# Side-chain swaps in a nanobody against a BON domain-containing protein

The target was a BON domain-containing protein from a Chloroflexota bacterium.

Target sequence: MTMTNETVYVPTDEDILESLHTLVRSHDQVRLSRSYFTYTVVSGVVKLVGNVKTPIVRRAFKDGVLQLAGVSAVDDTELYDDETILWAVGKVLPFGIRARLNHGAVALSGALPAGASAEEIVANVGEIPGVRLVTFN

Starting nanobody, numbered sequentially along the chain: QVQLVESGGGLVQPGGRLRLSCAASGFTFSDGSFQWYRQSPGTERELVAPIYYLDGSTDYGDSVKGRFTISRDNAKTTVYLEMNSLKPEDTATYYCSAIVDGDFYWGRGTQVTVSS

Predicted starting complex, target first:
Amino acid sequence: MTMTNETVYVPTDEDILESLHTLVRSHDQVRLSRSYFTYTVVSGVVKLVGNVKTPIVRRAFKDGVLQLAGVSAVDDTELYDDETILWAVGKVLPFGIRARLNHGAVALSGALPAGASAEEIVANVGEIPGVRLVTFN
Amino acid sequence: QVQLVESGGGLVQPGGRLRLSCAASGFTFSDGSFQWYRQSPGTERELVAPIYYLDGSTDYGDSVKGRFTISRDNAKTTVYLEMNSLKPEDTATYYCSAIVDGDFYWGRGTQVTVSS
Repeated sequence: MTMTNETVYVPTDEDILESLHTLVRSHDQVRLSRSYFTYTVVSGVVKLVGNVKTPIVRRAFKDGVLQLAGVSAVDDTELYDDETILWAVGKVLPFGIRARLNHGAVALSGALPAGASAEEIVANVGEIPGVRLVTFN
Repeated sequence: QVQLVESGGGLVQPGGRLRLSCAASGFTFSDGSFQWYRQSPGTERELVAPIYYLDGSTDYGDSVKGRFTISRDNAKTTVYLEMNSLKPEDTATYYCSAIVDGDFYWGRGTQVTVSS
């Protein structure tokens, strides 16, 4: 007799989401950033959106999610980290201007060099993926 | 407080070698991540190499990959950029930078000139 209607258990998206909540609570460095990111699950694909602190934490988060039962893929194209953002800031930041970053919020300070425009600097920094807001003090 | 002081720049022939140093002070060195940038007049600033503090790995810029090596010496609180097989297009001011607790700091730069 052939068991043609036998189902193989696969975690539902809700089961995966529960595992995600547990993963985030158990990982100290990811948990520190919990107010700055979201996640959704659709048909076993997890999408991560928001900001964490470092590329090591970002990689650990993605890798941890990929290991959860039922997860087929992780879309992390909208997950950012402050350190990688600051590398990009360094490409456009005038010398003498300092930048402080907290989960995509960039605070710039320092004396503008001759000929520099605060509005241009703010605009250039604001175009960097993962930047949520820019202030100049 | 935070200070980054680059040295080791100079004039070198194509195919030559230089070692840049970035002496860091004013913070716990092991808490910092570090980068090298370069810029020639009239060009966009280029990220040459960051250094990841946990495993020391980096993602070198395509133009320098295989020729440049970033490293750090925690005991000397110094970051290095070893530059080999230098080309005229490597001529630029080289800047060290540090990220310390979300704050980005610049060094003052050192000139590298590769004469053809």

All structures and effects on binding described here were computed with a structure prediction model, and none was measured in a laboratory.

## Leu54→Glu/Ile99→Val

Predicted binding was essentially unchanged, so the starting design remained the incumbent, the best design so far. In CDR2, Glu54 rested against the target's Ile56 as leucine had, and the binder's Asp55 joined it there. In CDR3, the shorter Val99 still reached the target's Glu83 and Leu86. The preserved contacts may explain why the pair was tolerated.

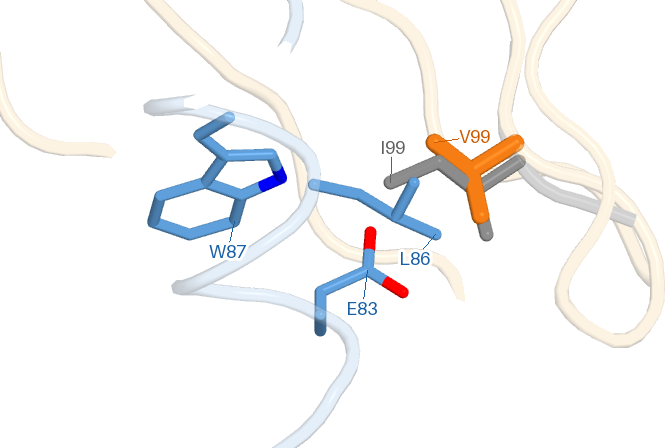
Ile99→Val, with the old side chain in gray, the new one in orange and the target's Glu83, Leu86 and Trp87 in blue. The close-ups each come from a single predicted structure, whose polar contacts are dashed; the description keeps to bonds found in a majority of the models.

## Phe104→Asp

This candidate was strongly disfavored by the calculation. Phe104, in CDR3, had lain against the target's Leu86, Gly90, Leu93 and Ala99, with a hydrogen bond joining its backbone to that of Ala99. With aspartate, the nanobody could not be placed reliably. A charged group probably suited this nonpolar patch poorly.

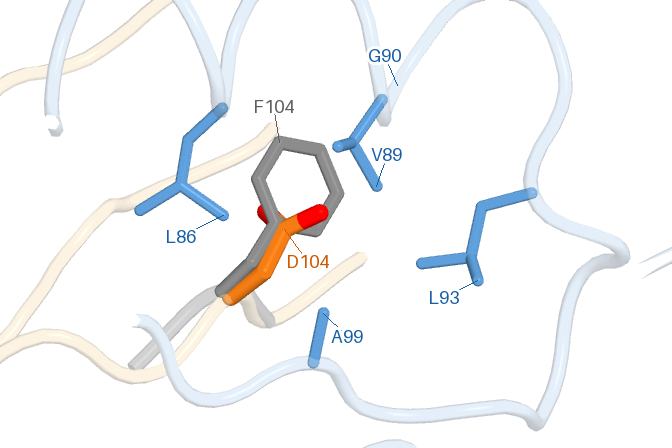
Phe104→Asp, laid onto the earlier design's pose, beside the target's Leu86, Gly90, Leu93 and Ala99.

## Phe104→Ala

Predicted binding was sharply reduced, and again no dependable arrangement of the complex emerged. Alanine is uncharged, so charge alone could not account for both results. The likelier common cause was the loss of the large ring that had covered the patch.

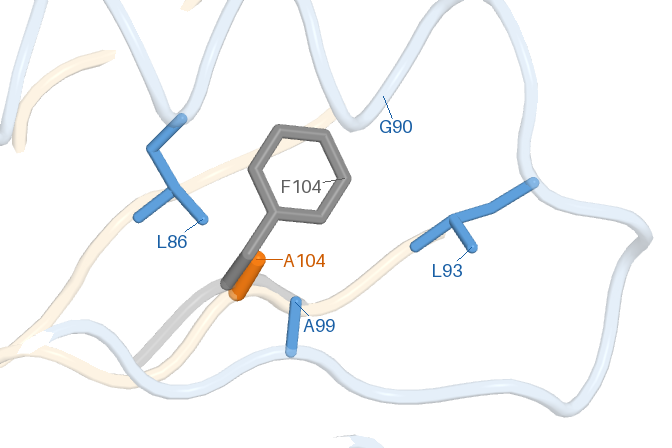
Phe104→Ala beside the target's Leu86, Gly90, Leu93 and Ala99.

## Tyr52→Glu/Tyr53→Trp

This CDR2 pair was inferior to the incumbent by the score. Tyr52 had leaned on the target's Pro55 and Trp87, whereas Glu52 found no consistent partner. Tyr53 had only grazed the target's Thr54, and Trp53 settled against Thr84 and Trp87 instead. The binder's Ile51 replaced Pro50 against the target's Trp87, and Phe104 lost touch with the target's Leu93. The gains apparently did not offset the losses, though neither swap was tested alone.

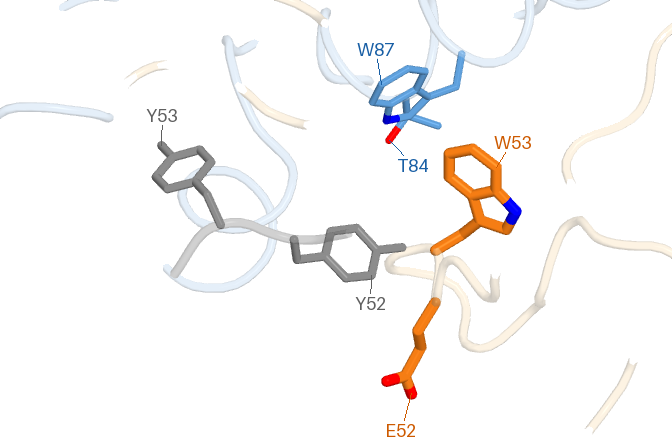
Tyr52→Glu/Tyr53→Trp, with the old binder laid onto the new pose, near the target's Thr84 and Trp87.

## Ser33→Tyr

The calculation heavily disfavored this CDR1 swap. Ser33 had made a hydrogen bond to the target's Glu83, and the candidate yielded no trustworthy binding geometry. Tyrosine also carries a hydroxyl, but at the end of a bulky ring that probably did not fit where serine had.

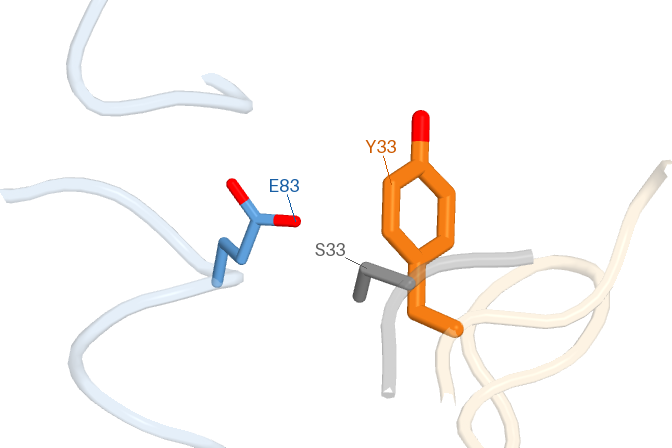
Ser33→Tyr beside the target's Glu83.

## Pro50→Ala

The candidate was level with the incumbent by the score and was not kept. Ala50, in CDR2, touched the target's Trp87 as proline had, and the binder's Asp59 also came against that tryptophan. The proline ring therefore seemed dispensable.

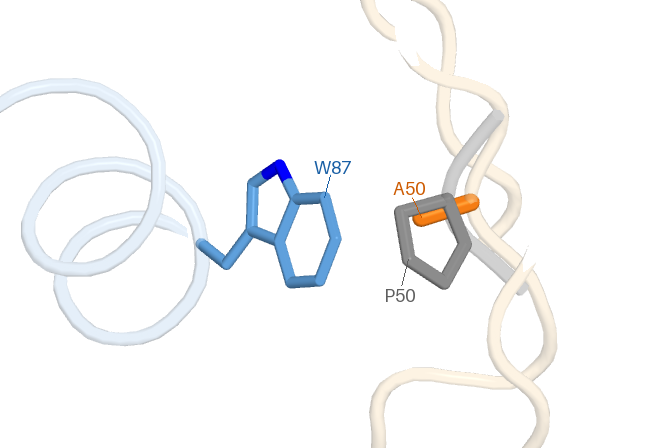
Pro50→Ala beside the target's Trp87.

## Pro50→Trp/Tyr105→Trp

These swaps left predicted binding about the same, and the incumbent stayed. Trp50 maintained the contact with the target's Trp87, while Trp105, in CDR3, maintained the one with the target's Arg98. The binder's framework residue Trp106 added a hydrogen bond to the backbone of the target's Pro94. The larger rings found no new partners, which may be why they brought no clear benefit.

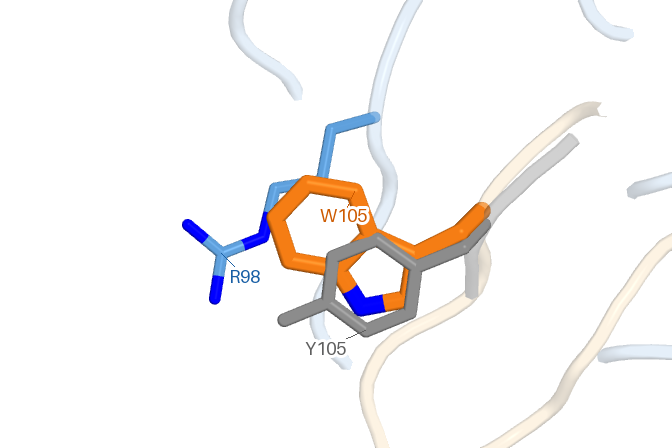
Tyr105→Trp beside the target's Arg98.

## Gly102→Glu/Phe104→Leu

By the score, this CDR3 pair was far inferior. Glu102 retained glycine's backbone hydrogen bond to the target's Leu101 and formed a salt bridge with the target's Lys53, but also approached the like charge of its Asp82. Leu104 held the backbone bond to the target's Ala99 while losing all of phenylalanine's packing. Elsewhere, the binder's Asp55 met the target's Ile56. Charge repulsion, the uncovered nonpolar patch or both could have caused the decline.

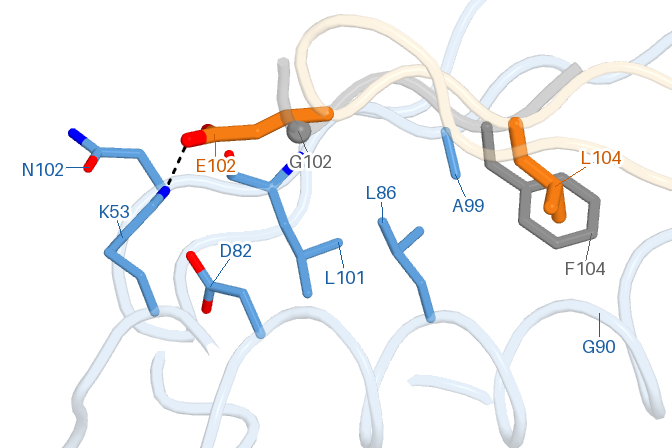
Gly102→Glu/Phe104→Leu among the target's Lys53, Asp82, Leu86, Ala99 and Leu101.

## Ser33→Asn

Predicted binding was greatly reduced. Asn33 preserved the hydrogen bond to the target's Glu83 and also pressed against that residue, but the binder's Phe104 lost its packing against the target's Leu93 and Ala99. Together with the tyrosine result, this suggested that position 33 had little spare room, and that extra bulk could disturb the fit elsewhere.

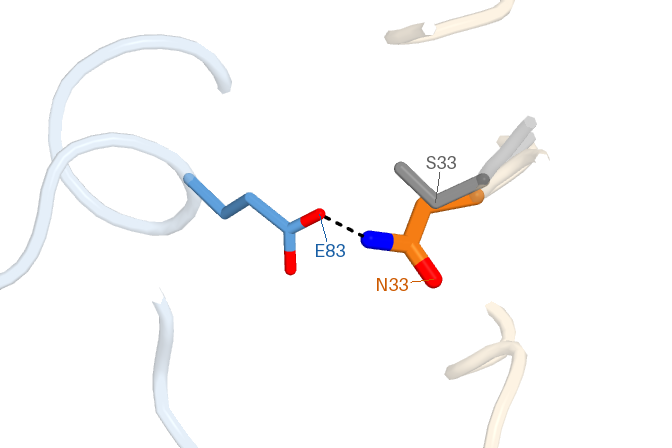
Ser33→Asn beside the target's Glu83.

## Tyr52→Phe/Phe104→Gln

The pair was disfavored by a wide margin in the calculation. Phe52 did not sustain tyrosine's contacts with the target's Pro55 and Trp87. The polar Gln104 kept only the backbone bond to the target's Ala99. The outcome matched the other candidates lacking Phe104, although a contribution from position 52 could not be excluded.

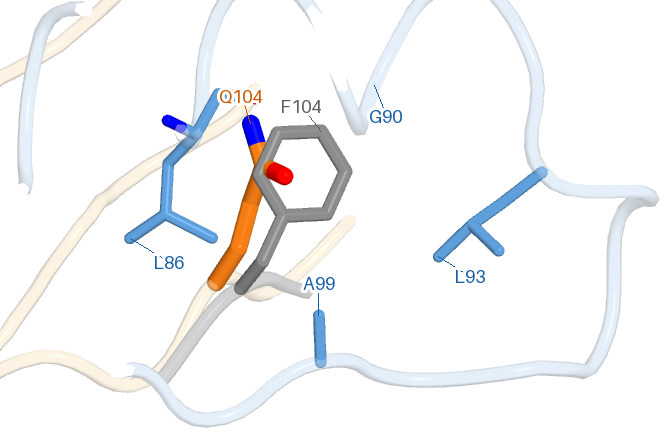
Phe104→Gln beside the target's Leu86, Gly90, Leu93 and Ala99.

## Gly102→Tyr

Predicted binding was improved, and this candidate became the incumbent. Glycine had offered only its backbone hydrogen bond to the target's Leu101. Tyr102 kept that bond and laid its ring against the target's Lys53 and Asp82. A neutral ring could plausibly cover these oppositely charged residues without the repulsion that glutamate risked.

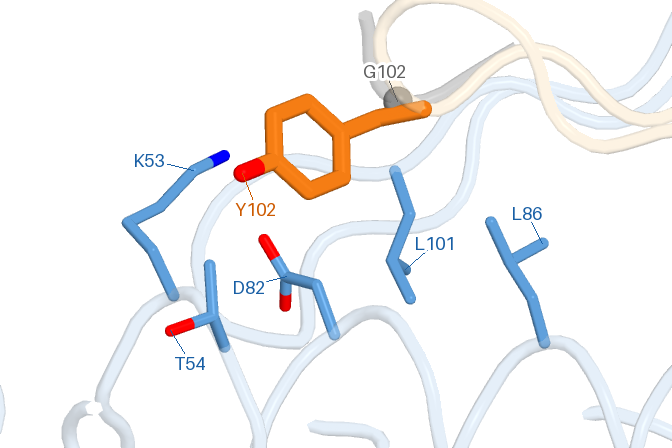
Gly102→Tyr beside the target's Lys53, Asp82 and Leu101.

## Tyr52→Trp/Asp55→Gly

Against the new incumbent, this CDR2 pair was far inferior by the score. In that incumbent, Tyr52 lay against the target's Pro55, Ile56 and Glu83, and the binder's Asp55 also touched Ile56. Trp52 kept Pro55 and Glu83 but exchanged Ile56 for the target's Trp87, while Gly55 made no lasting contact. Both positions thus let go of Ile56, a possible cause of the loss, and glycine may also have loosened the loop.

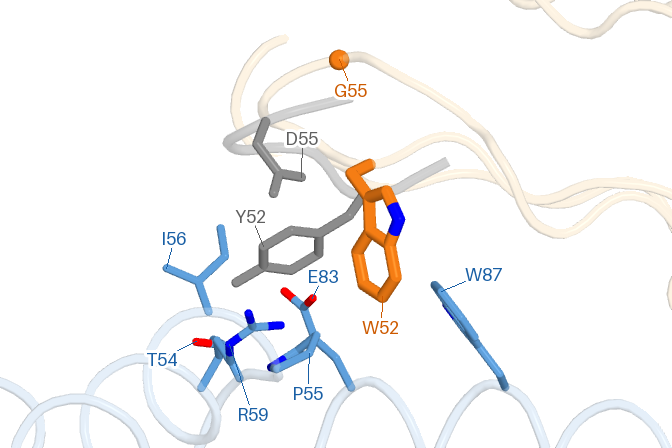
Tyr52→Trp/Asp55→Gly near the target's Pro55, Ile56, Glu83 and Trp87.

## Gln35→Leu/Tyr102→Ile

A large reduction in predicted binding followed these swaps. Leu35, in CDR1, contacted the target's Trp87 as glutamine had. Ile102 kept the backbone bond and the contact with the target's Asp82, but left its Lys53 for Leu86 and Leu101. A branched chain may have fitted less well than a flat ring, or Gln35's amide may have mattered; the contacts did not settle the question.

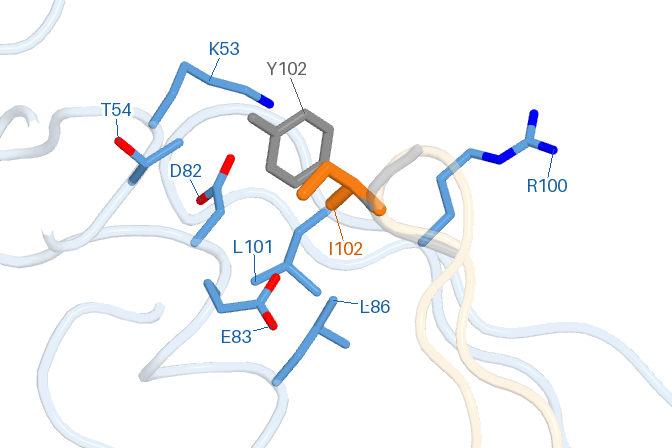
Tyr102→Ile among the target's Lys53, Asp82, Leu86 and Leu101.

## Tyr102→Phe/Tyr105→His

The calculation favored this candidate, and both swaps passed into the incumbent. Phe102 kept tyrosine's contacts with the target's Lys53, Asp82 and Leu101, and additionally reached its Thr54. His105 stayed against the target's Arg98, without the hydrogen bond that Tyr105 had made to it in the previous incumbent. Broader packing at position 102 was a plausible reason for the gain, but neither swap was isolated.

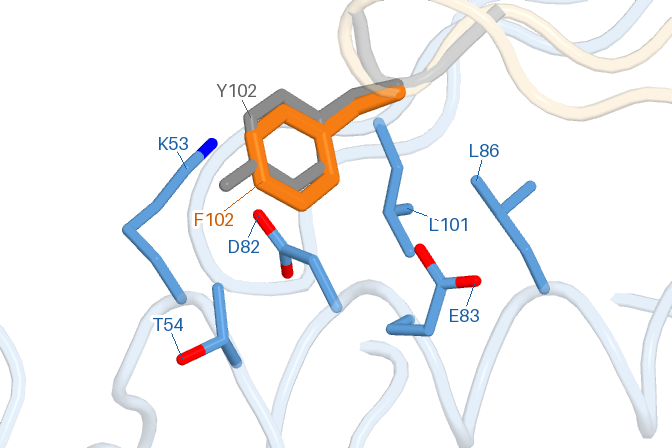
Tyr102→Phe beside the target's Lys53, Thr54, Asp82 and Leu101.

## Phe102→Gly

Restoring glycine reduced predicted binding, so Phe102 stayed. The backbone bond to the target's Leu101 survived, but the packing against its Lys53, Thr54 and Asp82 disappeared. The binder's Ile99 also lost the target's Glu83, and Trp106 lost a hydrogen bond to the backbone of the target's Leu93. With His105 held constant, this showed that the ring contributed to the prediction, perhaps partly by steadying neighboring contacts.

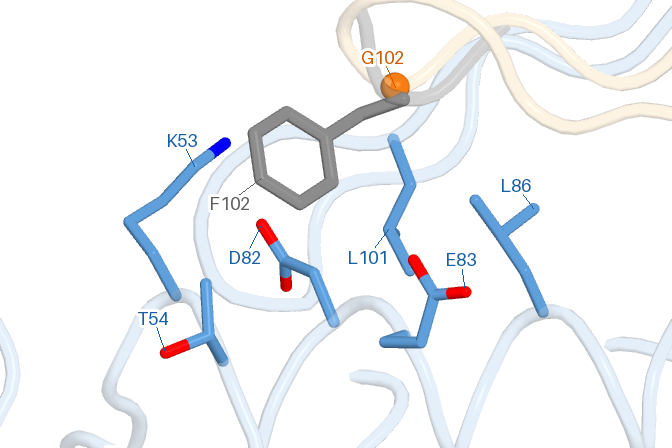
Phe102→Gly beside the target's Lys53, Thr54, Asp82 and Leu101.

## Gly102→Phe/Tyr105→His relative to the start

The best design overall carried these two swaps. It was far superior to the starting nanobody by the score, and its interface was predicted with confidence.

Final sequence: QVQLVESGGGLVQPGGRLRLSCAASGFTFSDGSFQWYRQSPGTERELVAPIYYLDGSTDYGDSVKGRFTISRDNAKTTVYLEMNSLKPEDTATYYCSAIVDFDFHWGRGTQVTVSS

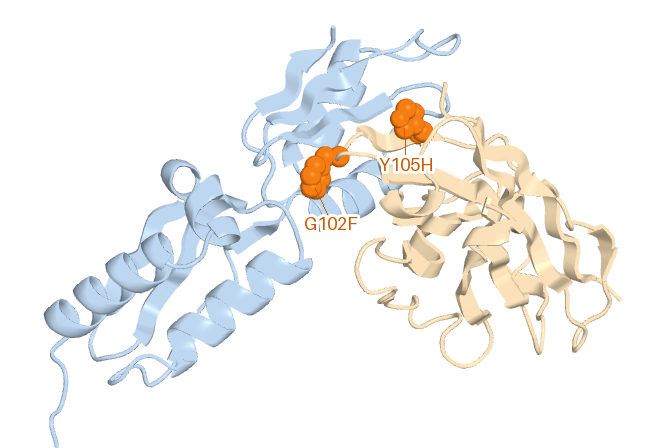
The whole final complex, with the target in pale blue, the binder in pale orange and the side chains from Gly102→Phe/Tyr105→His as orange spheres.

The predictions favored a CDR3 that bonded through its backbone to the target's strand at Ala99 and Leu101 and placed aromatic rings at positions 102 and 104. Phenylalanine or tyrosine at 102 covered the target's Lys53 and Asp82, while Phe104 covered the nonpolar patch around its Leu86 and Leu93. They also favored a small hydrogen-bonding residue, Ser33, opposite the target's Glu83.

The framework's Tyr37, Arg45, Tyr95 and Trp106 held the target's stretch from Trp87 to Phe95 and were never varied. Binder positions 50, 54, 99 and 105 tolerated the alternatives tried. Keeping Gln35, Tyr52, Tyr53 and Asp55 looked prudent, though they were changed only in pairs. The calculation argued most clearly against enlarging Ser33 or replacing Phe104 with a smaller aliphatic, polar or charged side chain.